# Tuning a nanobody against a bacterial DNA repair protein

The target is a DNA repair protein from a candidate division WOR-3 bacterium.

Target sequence: MKLRTALLTFSFNEPVCARADRLRGFFATHFGGFRLVHHHLDDNRLLYRTPLIQYKVVNRQPLVLGVNEGADILRQIYEQLQFIRIGQTDYRLEYKRLYLGEERFGESAGVHTYTFLTPWLALNEQNYQHYVCAGSGAARRALLERILVGNILSLAKGLGYMVTAPIEAEIENYREVRTTLKGTPMLGFLGSFRVNFEIPEYFGLGKSVSRGFGTIGRL

Starting nanobody, numbered sequentially rather than by an antibody scheme: EVQLAESGGGLVEPGGSLRLSCAASGRISSNMRLGWGRQAPGKQRELVATINHGGRRMYVDSVKGRFTISRDNAKNTVYLQMNSLKPEDTAVYYCNASRFFLIDDEQTSWGQGTQVTVSS

Co-folded model of the target and the binder:
């Protein structure tokens, strides 16, 4: 399927250490009247909808991804955006840029390579135990590969794409990283994978994608 | 390493058209995006358009619908067709090669630049 994409980026006149959840919080507060700015507005069918607006910080670069209707809304927000509030401080933008494109999403005859640019929150409470109790590195990798396929299937379902053939994924390299979600310590993963599926750049996989986790780059 | 050579800049009247070319040589991996950035006097360089190996395109909003990026993988050449040019498009245009959109890394390369001036 083809997806319309918008990618908003900006910079500040002074150094700012912003996290994606703080960007999301600001947008929710100041632009909450727009549809799709909150994940729950996207999720009138909460378990199976992909966030059409996702907030990211990659290599300290703030990015906001809009998909389909989310891209249209992000264009409107872009025209009004003059500052970002973090805590009680307003940070004026030095510049803002909006990038528009079309991306393919779906099954592919070819194999594509991706890398996680932000930590992938692959594990829930149950599969965390399976992960830590696995008998080998190979068993851990195999578990993560199954979770990755599940994440891609969930993404496809949330976009209304019907998967008709097996998704085959191979994690090439990975490492564990420690991160936080709403102040709670989380185990995340960085690394690369190959898969017979096309996913647009800067899409998120796994838990809390609207907050910038699991953001992929296309290699 | 990748080497980038731009051509096609010049002086053009408002509403006119111009086609930029960039020949890429050296080691170009299959994951390289090719693109164009521009830097106007007194402003920061901005990425204008990019095209990945599979032909997927991204444009900055100010040029969408007016500019078209394309690539010839057999010639390792990227083109920027610029239509309906405005004085605001006046800048030095740089060819770009990168792995990721908007995110620079050690493999990112920029060309020497070609001047585009839109003036009556």
């Amino acid at each position: 399927m083809k997806l319309r994409t918008a990618l908003l980026t900006f910079s500040f006149n002074e150094p700012v250490c912003a996290r994606a959840d703080r960007l999301r919080g600001f947008f929710a507060t100041h632009f909450g009247g727009f549809r799709l700015v909150h994940h729950h507005l996207d999720d009138n069918r909460l378990l199976y909808r992909t966030p059409l607006i996702q907030y990211k910080v990659v290599n300290r670069q703030p990015l906001v991804l809009g998909v389909n209707e989310g891209a249209d809304i992000l264009r409107q927000i872009y025209e009004q955006l003059q500052f970002i509030r973090i805590g009680q401080t307003d940070y004026r933008l030095e510049y803002k840029r909006l990038y528009l494109g079309e991306e393919r999403f779906g099954e592919s005859a070819g194999v594509h390579t991706y890398t996680f640019l932000t930590p992938w929150l692959a594990l829930n409470e149950q599969n965390y135990q399976h992960y830590v109790c696995a008998g080998s590195g190979a068993a851990r990798r195999a578990l993560l590969e199954r979770i990755l396929v599940g994440n891609i299937l969930s993404l496809a379902k949330g976009l209304g794409y019907m998967v008709t053939a097996p998704i085959e994924a191979e994690i090439e390299n990975y490492r564990e990283v420690r991160t936080t979600l709403k102040g709670t310590p989380m185990l995340g993963f960085l690394g690369s994978f190959r898969v017979n599926f096309e996913i647009p750049e800067y899409f998120g996989l796994g838990k809390s994608v609207s907050r910038g986790f699991g953001t992929i780059g296309r290699l | 390493e990748v080497q980038l050579a731009e051509s096609g800049g010049g002086l053009v009247e408002p509403g006119g058209s111009l086609r930029l070319s960039c020949a890429a040589s050296g080691r170009i991996s299959s994951n390289m995006r090719l693109g164009w950035g521009r830097q106007a006097p007194g402003k920061q360089r901005e990425l204008v358009a990019t095209i990945n190996h599979g032909g997927r395109r991204m444009y900055v909003d100010s040029v969408k619908g007016r500019f078209t990026i394309s690539r010839d993988n057999a010639k390792n050449t990227v083109y920027l067709q610029m239509n309906s040019l405005k004085p605001e498009d006046t800048a030095v245009y740089y060819c770009n090669a990168s792995r990721f959109f908007l995110i620079d890394d050690e493999q990112t390369s920029w060309g020497q630049g070609t001047q585009v001036t839109v003036s009556s």

All structures here are generated by a model, and every effect on binding is predicted from them, not measured.

## CDR3 and the neighboring loops

The first mutant is R99W/D104S, with both substitutions in the binder's CDR3. R99 only grazes target E201, R218 and L219, and D104 lies just within reach of target N59. The mutant ranks lower than the starting design, which remains the running best. W99 now rests against target L219, S104 makes a backbone hydrogen bond with target N59, and binder I103 reaches target Y202. These added contacts do not explain the decline.

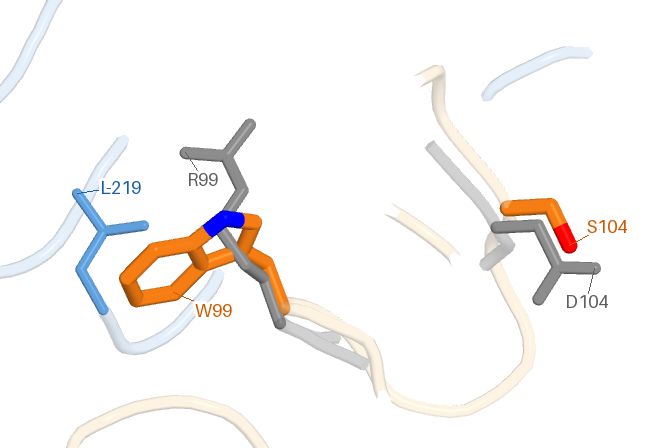
R99W/D104S beside target L219, with old side chains in gray, new ones in orange and target residues in blue. Each close-up shows one of several predicted models, with close polar atoms joined by dashes; a bond that most other predictions lack is treated as absent in the text.

R33Q/L102F changes CDR1 and CDR3 together. Binder R33 forms a salt bridge with target E201, while L102 sits against target strand residues L7, T9 and Y99. By the model, this mutant is far less likely to bind. It has no reliable placement on the target, so there are no new contacts to read. The lost charge, the added bulk or both could be responsible.

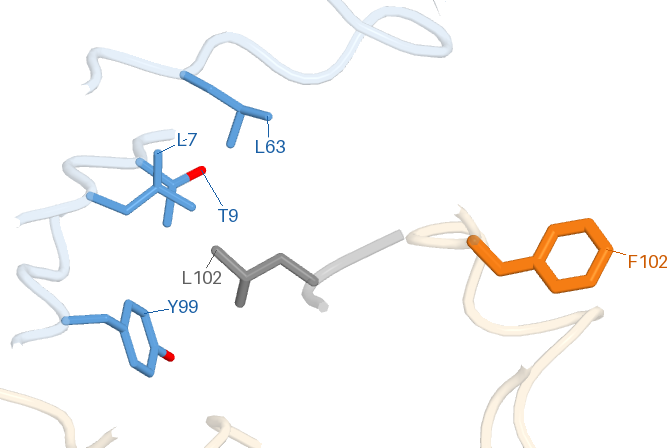
L102F overlaid on the earlier design's pose, near target L7, T9, L63 and Y99.

R99D reverses the charge of the binder arginine that skims target E201, R218 and L219. The substitution is predicted to be strongly deleterious, and no dependable complex emerges. One plausible reason is repulsion between the new carboxylate and target E201, since charges can interact without close packing.

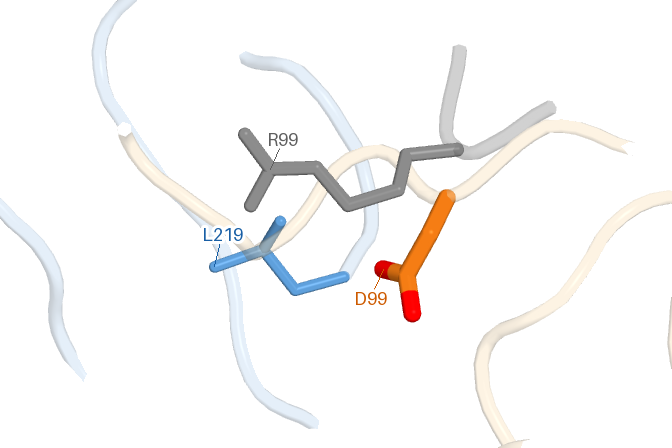
R99D overlaid on the earlier design's pose, beside target L219.

L102F now appears alone, replacing the leucine that meets target L7, T9 and Y99. It is predicted to be neutral and is not kept. The ring retains target T9 and Y99 and exchanges L7 for L63, apparently swapping one hydrophobic contact for another. This suggests that the large loss with R33Q/L102F comes from R33Q, alone or in combination.

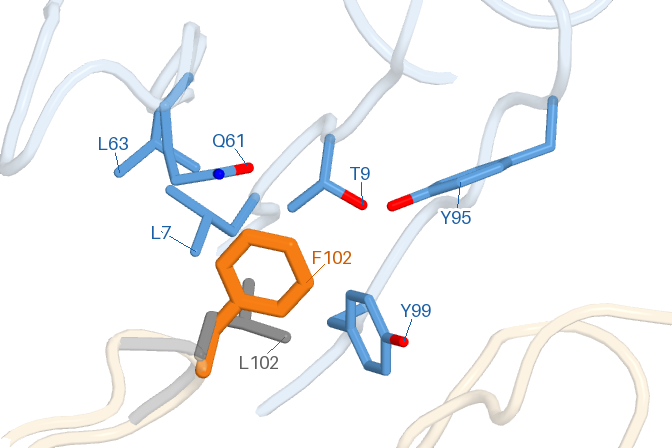
L102F among target L7, T9, Q61, L63, Y95 and Y99.

R33Y/L102P again replaces the arginine paired with target E201 and the leucine lying on the target strands. The mutant is a much poorer predicted binder. Y33 hydrogen-bonds to E201, but P102 has no consistent partner. Trading a charge pair for a neutral hydrogen bond and removing the leucine's packing could each be costly, and their shares cannot be separated.

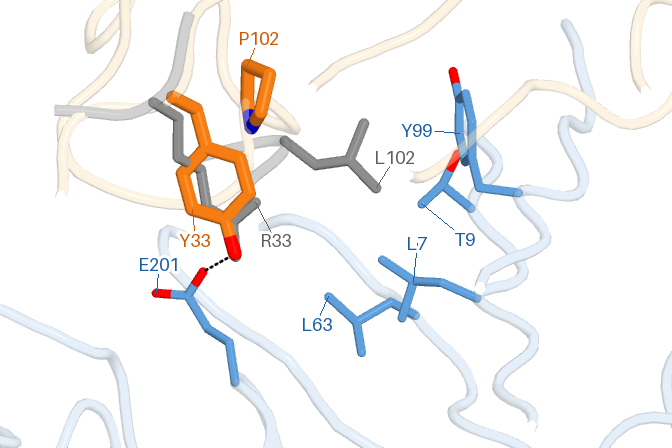
R33Y/L102P with target L7, T9, L63, Y99 and E201.

R33F/Y59W alters the same arginine along with binder Y59 in CDR2, whose backbone hydrogen-bonds to that of target L100. The pair is predicted to be harmful, so the starting design stays. W59 preserves the backbone bond and adds packing against target L100 and G101, while binder M58 loses touch with target Y99 and L100. F33 hardly reaches E201. The missing salt bridge is a likely cost, though the changes around M58 may also count.

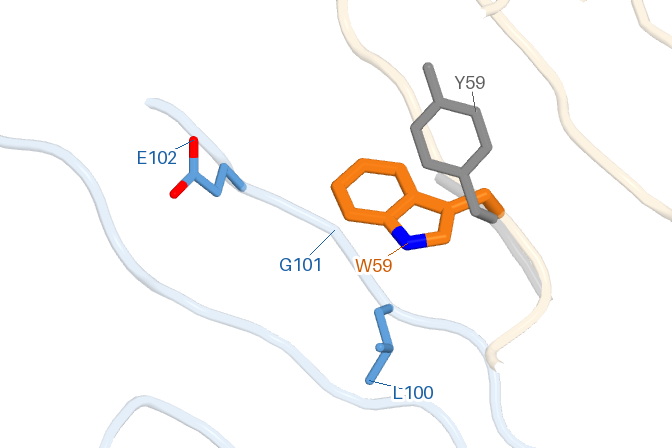
Y59W next to target L100, G101 and E102.

## The target surface around E201 and L219

N31S/F100R changes two binder residues near the end of the target chain. N31 in CDR1 touches target L219, and F100 in CDR3 lies against target T115, L117, G217 and L219. The mutant is a better predicted binder and becomes the running best.

R100 packs against target L117, E201 and Y202, forms a salt bridge with E201 and donates a hydrogen bond to the backbone of target R218. S31 only brushes L219, and binder R33 gives up its own bridge to E201. Arginine seems to suit this mixed surface because its hydrocarbon stem can pack while its charged tip meets the acid. The contacts point to F100R, but neither substitution is tested alone.

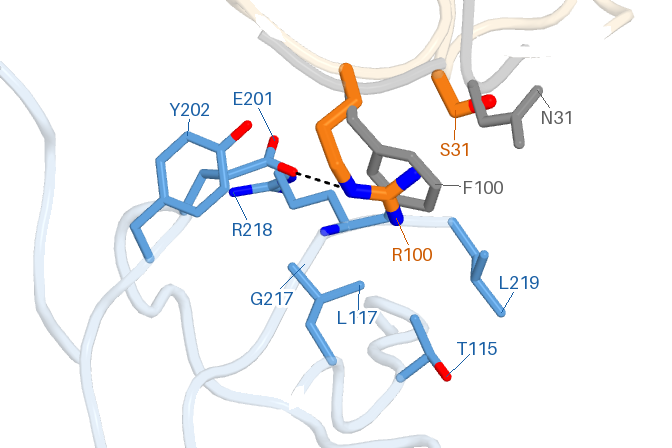
N31S/F100R with target T115, L117, E201, Y202, G217, R218 and L219.

R100P replaces that new arginine, the partner of target L117, E201, Y202 and R218. The mutant ranks far lower, and the model finds no convincing way to dock it. Proline offers no charge, little reach and no hydrogen-bond donor, and it may also distort the loop. The result supports an important role for binder position 100.

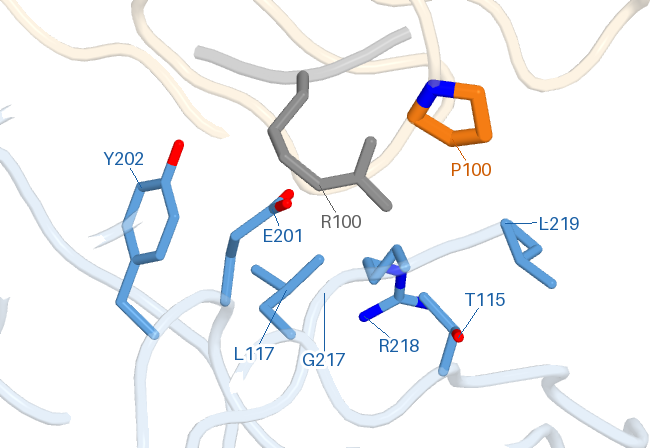
R100P overlaid on the earlier design's pose, with target T115, L117, E201, Y202, G217, R218 and L219.

In S31D/F101Y, the outgoing serine has only a glancing contact with target L219. Binder F101 leans on target L7 and Y99 and makes a backbone hydrogen bond with target Y202. Together the substitutions are predicted to be very harmful, and the binding geometry becomes uncertain. An acid on the side of the binder facing E201 may be unfavorable, as may a hydroxyl near nonpolar L7, but the cause is unresolved.

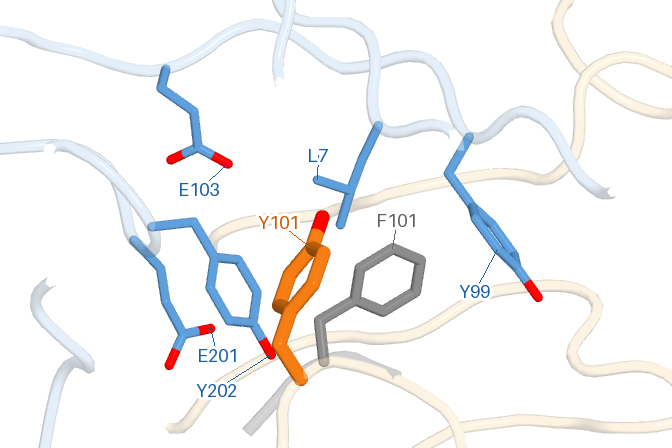
F101Y with target L7, Y99, E103, E201 and Y202.

## CDR2 and CDR3 along the target strands

R56K keeps the positive charge of a CDR2 residue that, in the running best, lies near the like charges of target K2 and R104. By the model, the mutant is much less likely to bind. K56 makes only marginal contact with target E102, E103 and R104. The contacts do not account for so large an effect from a conservative substitution.

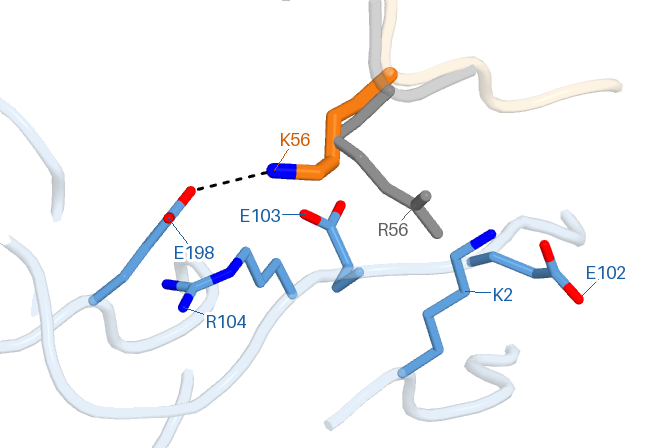
R56K near target K2, E102, E103, R104 and E198.

M58T/L102V shortens two hydrophobic binder side chains. M58 lies along target Y99, L100 and G101, and L102 covers target L7, T9 and Y99. The mutant ranks far lower, leaving N31S/F100R as the running best. No trustworthy bound arrangement is found. Threonine and valine both branch close to the backbone and may be too short to pack around target Y99, though either could dominate the loss.

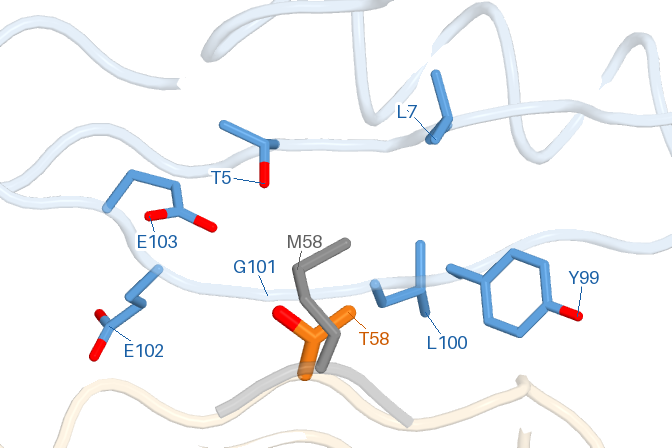
M58T with target T5, L7 and the stretch from Y99 to E103.

F101P removes the binder ring that contacts target L7 and Y99, at the position with a backbone hydrogen bond to target Y202. The substitution is predicted to be beneficial and is carried forward, making N31S/F100R/F101P the running best.

P101 has no persistent contact with the target. Further along the loop, however, binder I103 regains a contact with target Q61, and D104 forms a backbone hydrogen bond with target N59. Because proline restricts backbone rotation, a reasonable inference is that it holds CDR3 in a shape that presents its neighbors well.

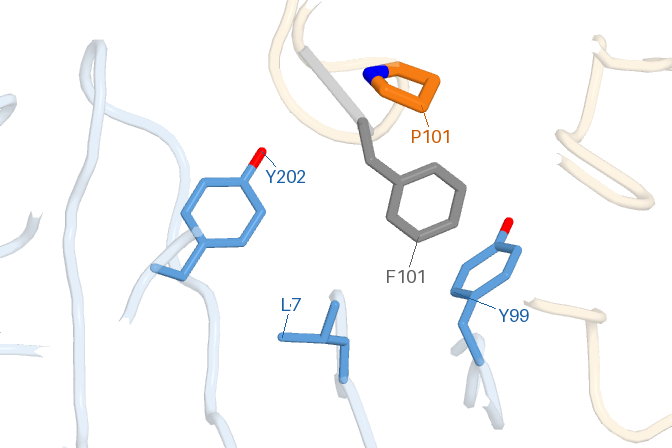
F101P beside target L7, Y99 and Y202.

## CDR3 on either side of position 101

R99I/D104N removes a positive and a negative charge from the binder. In the running best, R99 rests on target L219 and D104 has its backbone bond with target N59. The pair is predicted to be neutral and is not adopted. I99 finds no lasting partner, while N104 hydrogen-bonds to target Q61. Binder R33, by now paired with target E103, switches back to E201. A positive charge at binder position 99 thus appears dispensable, at least when the acid at 104 goes too.

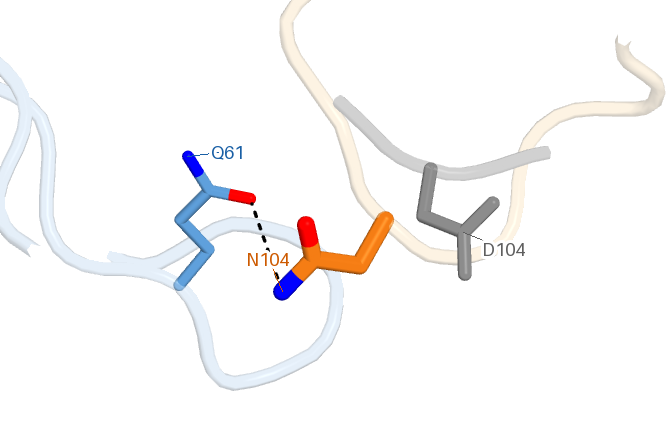
D104N next to target Q61.

D104Y puts a large aromatic residue in place of the aspartate bonded to target N59. It ranks about level with the running best, which is retained. The backbone bond to N59 survives, and binder P101 gains packing and a backbone hydrogen bond with target Y202. The position probably tolerates such different side chains because its contact depends little on them.

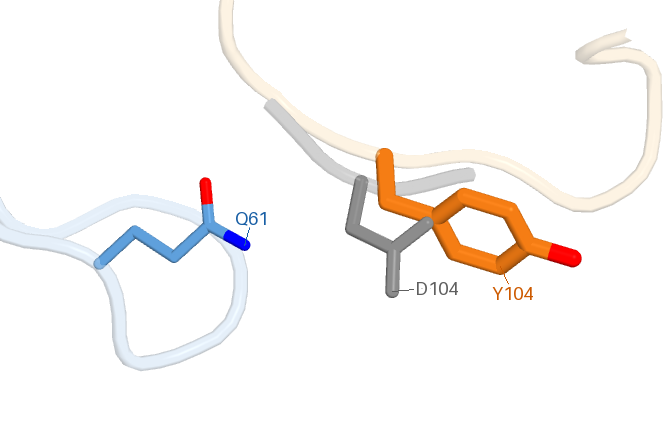
D104Y next to target Q61.

L102F is tried in the loop that now carries R100 and P101, where the leucine still contacts target L7, T9 and Y99. Here it gives a poorer predicted binder and is dropped. F102 keeps L7 and Y99 but not T9, and binder R100 loses its packing against target E201 and Y202. The same substitution is neutral in the starting design, so perhaps the altered loop cannot fit the ring without shifting the arginine.

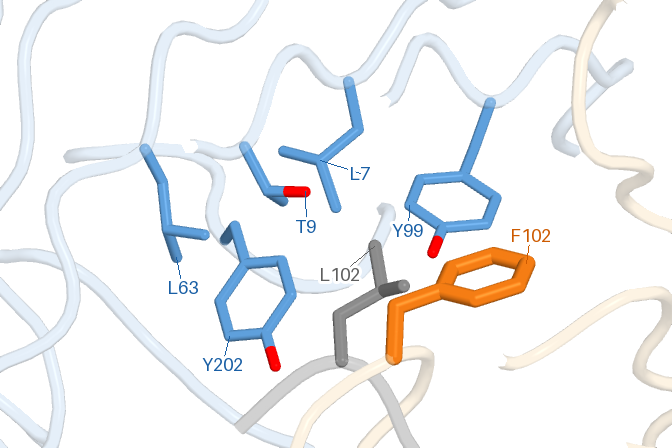
L102F among target L7, T9, L63, Y99 and Y202.

R99D/R100Q replaces adjacent binder arginines, the first touching target L219 and the second engaging target L117, E201, Y202 and R218. The combination is predicted to be severely deleterious, with no well-defined complex. It plausibly removes the charged partner of E201 while placing a repelling acid nearby, in keeping with the separate results for R99D and R100P.

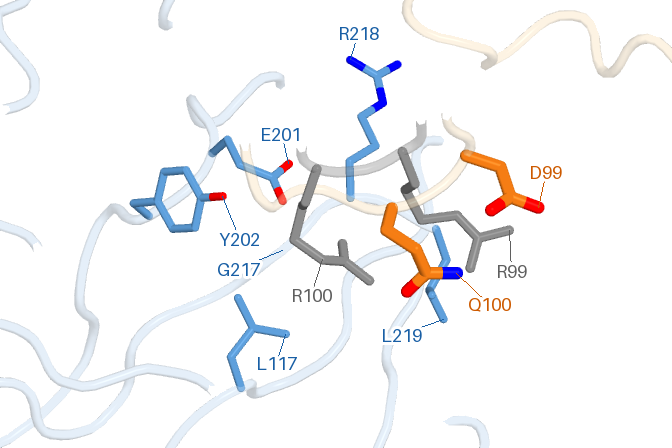
R99D/R100Q overlaid on the earlier design's pose, with target L117, E201, Y202, G217, R218 and L219.

## The interface as a whole

The best design overall is N31S/F100R/F101P. It ranks far higher than the starting nanobody, and its interface is modelled with confidence.

Final sequence: EVQLAESGGGLVEPGGSLRLSCAASGRISSSMRLGWGRQAPGKQRELVATINHGGRRMYVDSVKGRFTISRDNAKNTVYLQMNSLKPEDTAVYYCNASRRPLIDDEQTSWGQGTQVTVSS

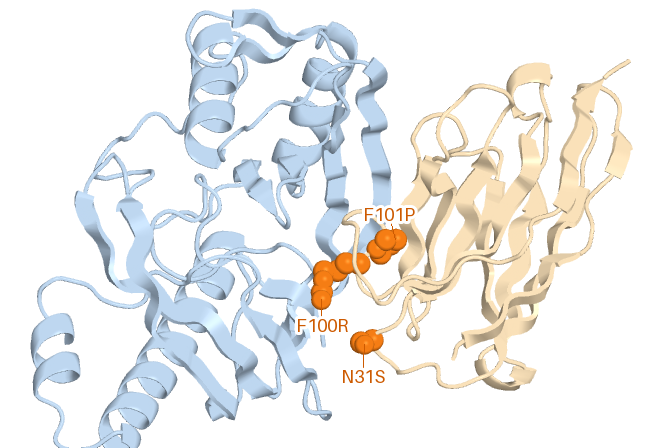
The whole final complex, with the target in pale blue, the binder in pale orange and the side chains that differ from the start as orange spheres.

The predictions favor a binder that offers target E201 a positive partner. In the best design this is R100, which also packs against target L117 and Y202 and bonds to the R218 backbone. They favor proline at binder position 101, probably for loop shape, and leucine at 102 to cover target L7, T9 and Y99. Binder I103 extends the packing over target V58, N59, Q61 and Y202, while position 104 accepts side chains as different as aspartate and tyrosine.

The other main part of the modelled interface follows the target strand around Y99. Hydrophobic binder residues L47, M58 and V60 surround that tyrosine, binder Y59 and D61 pair backbone to backbone with target L100 and L98, and binder E46 forms a salt bridge with target R97. The framework residues among these are never varied, so their importance is inferred from the structure alone.

The predictions disfavor aspartate at binder position 99, proline at 100, lysine at 56 and, in the remodelled loop, phenylalanine at 102. They also favor keeping R33 and avoiding S31D/F101Y or shorter side chains at 58 and 102, although that evidence comes from paired substitutions.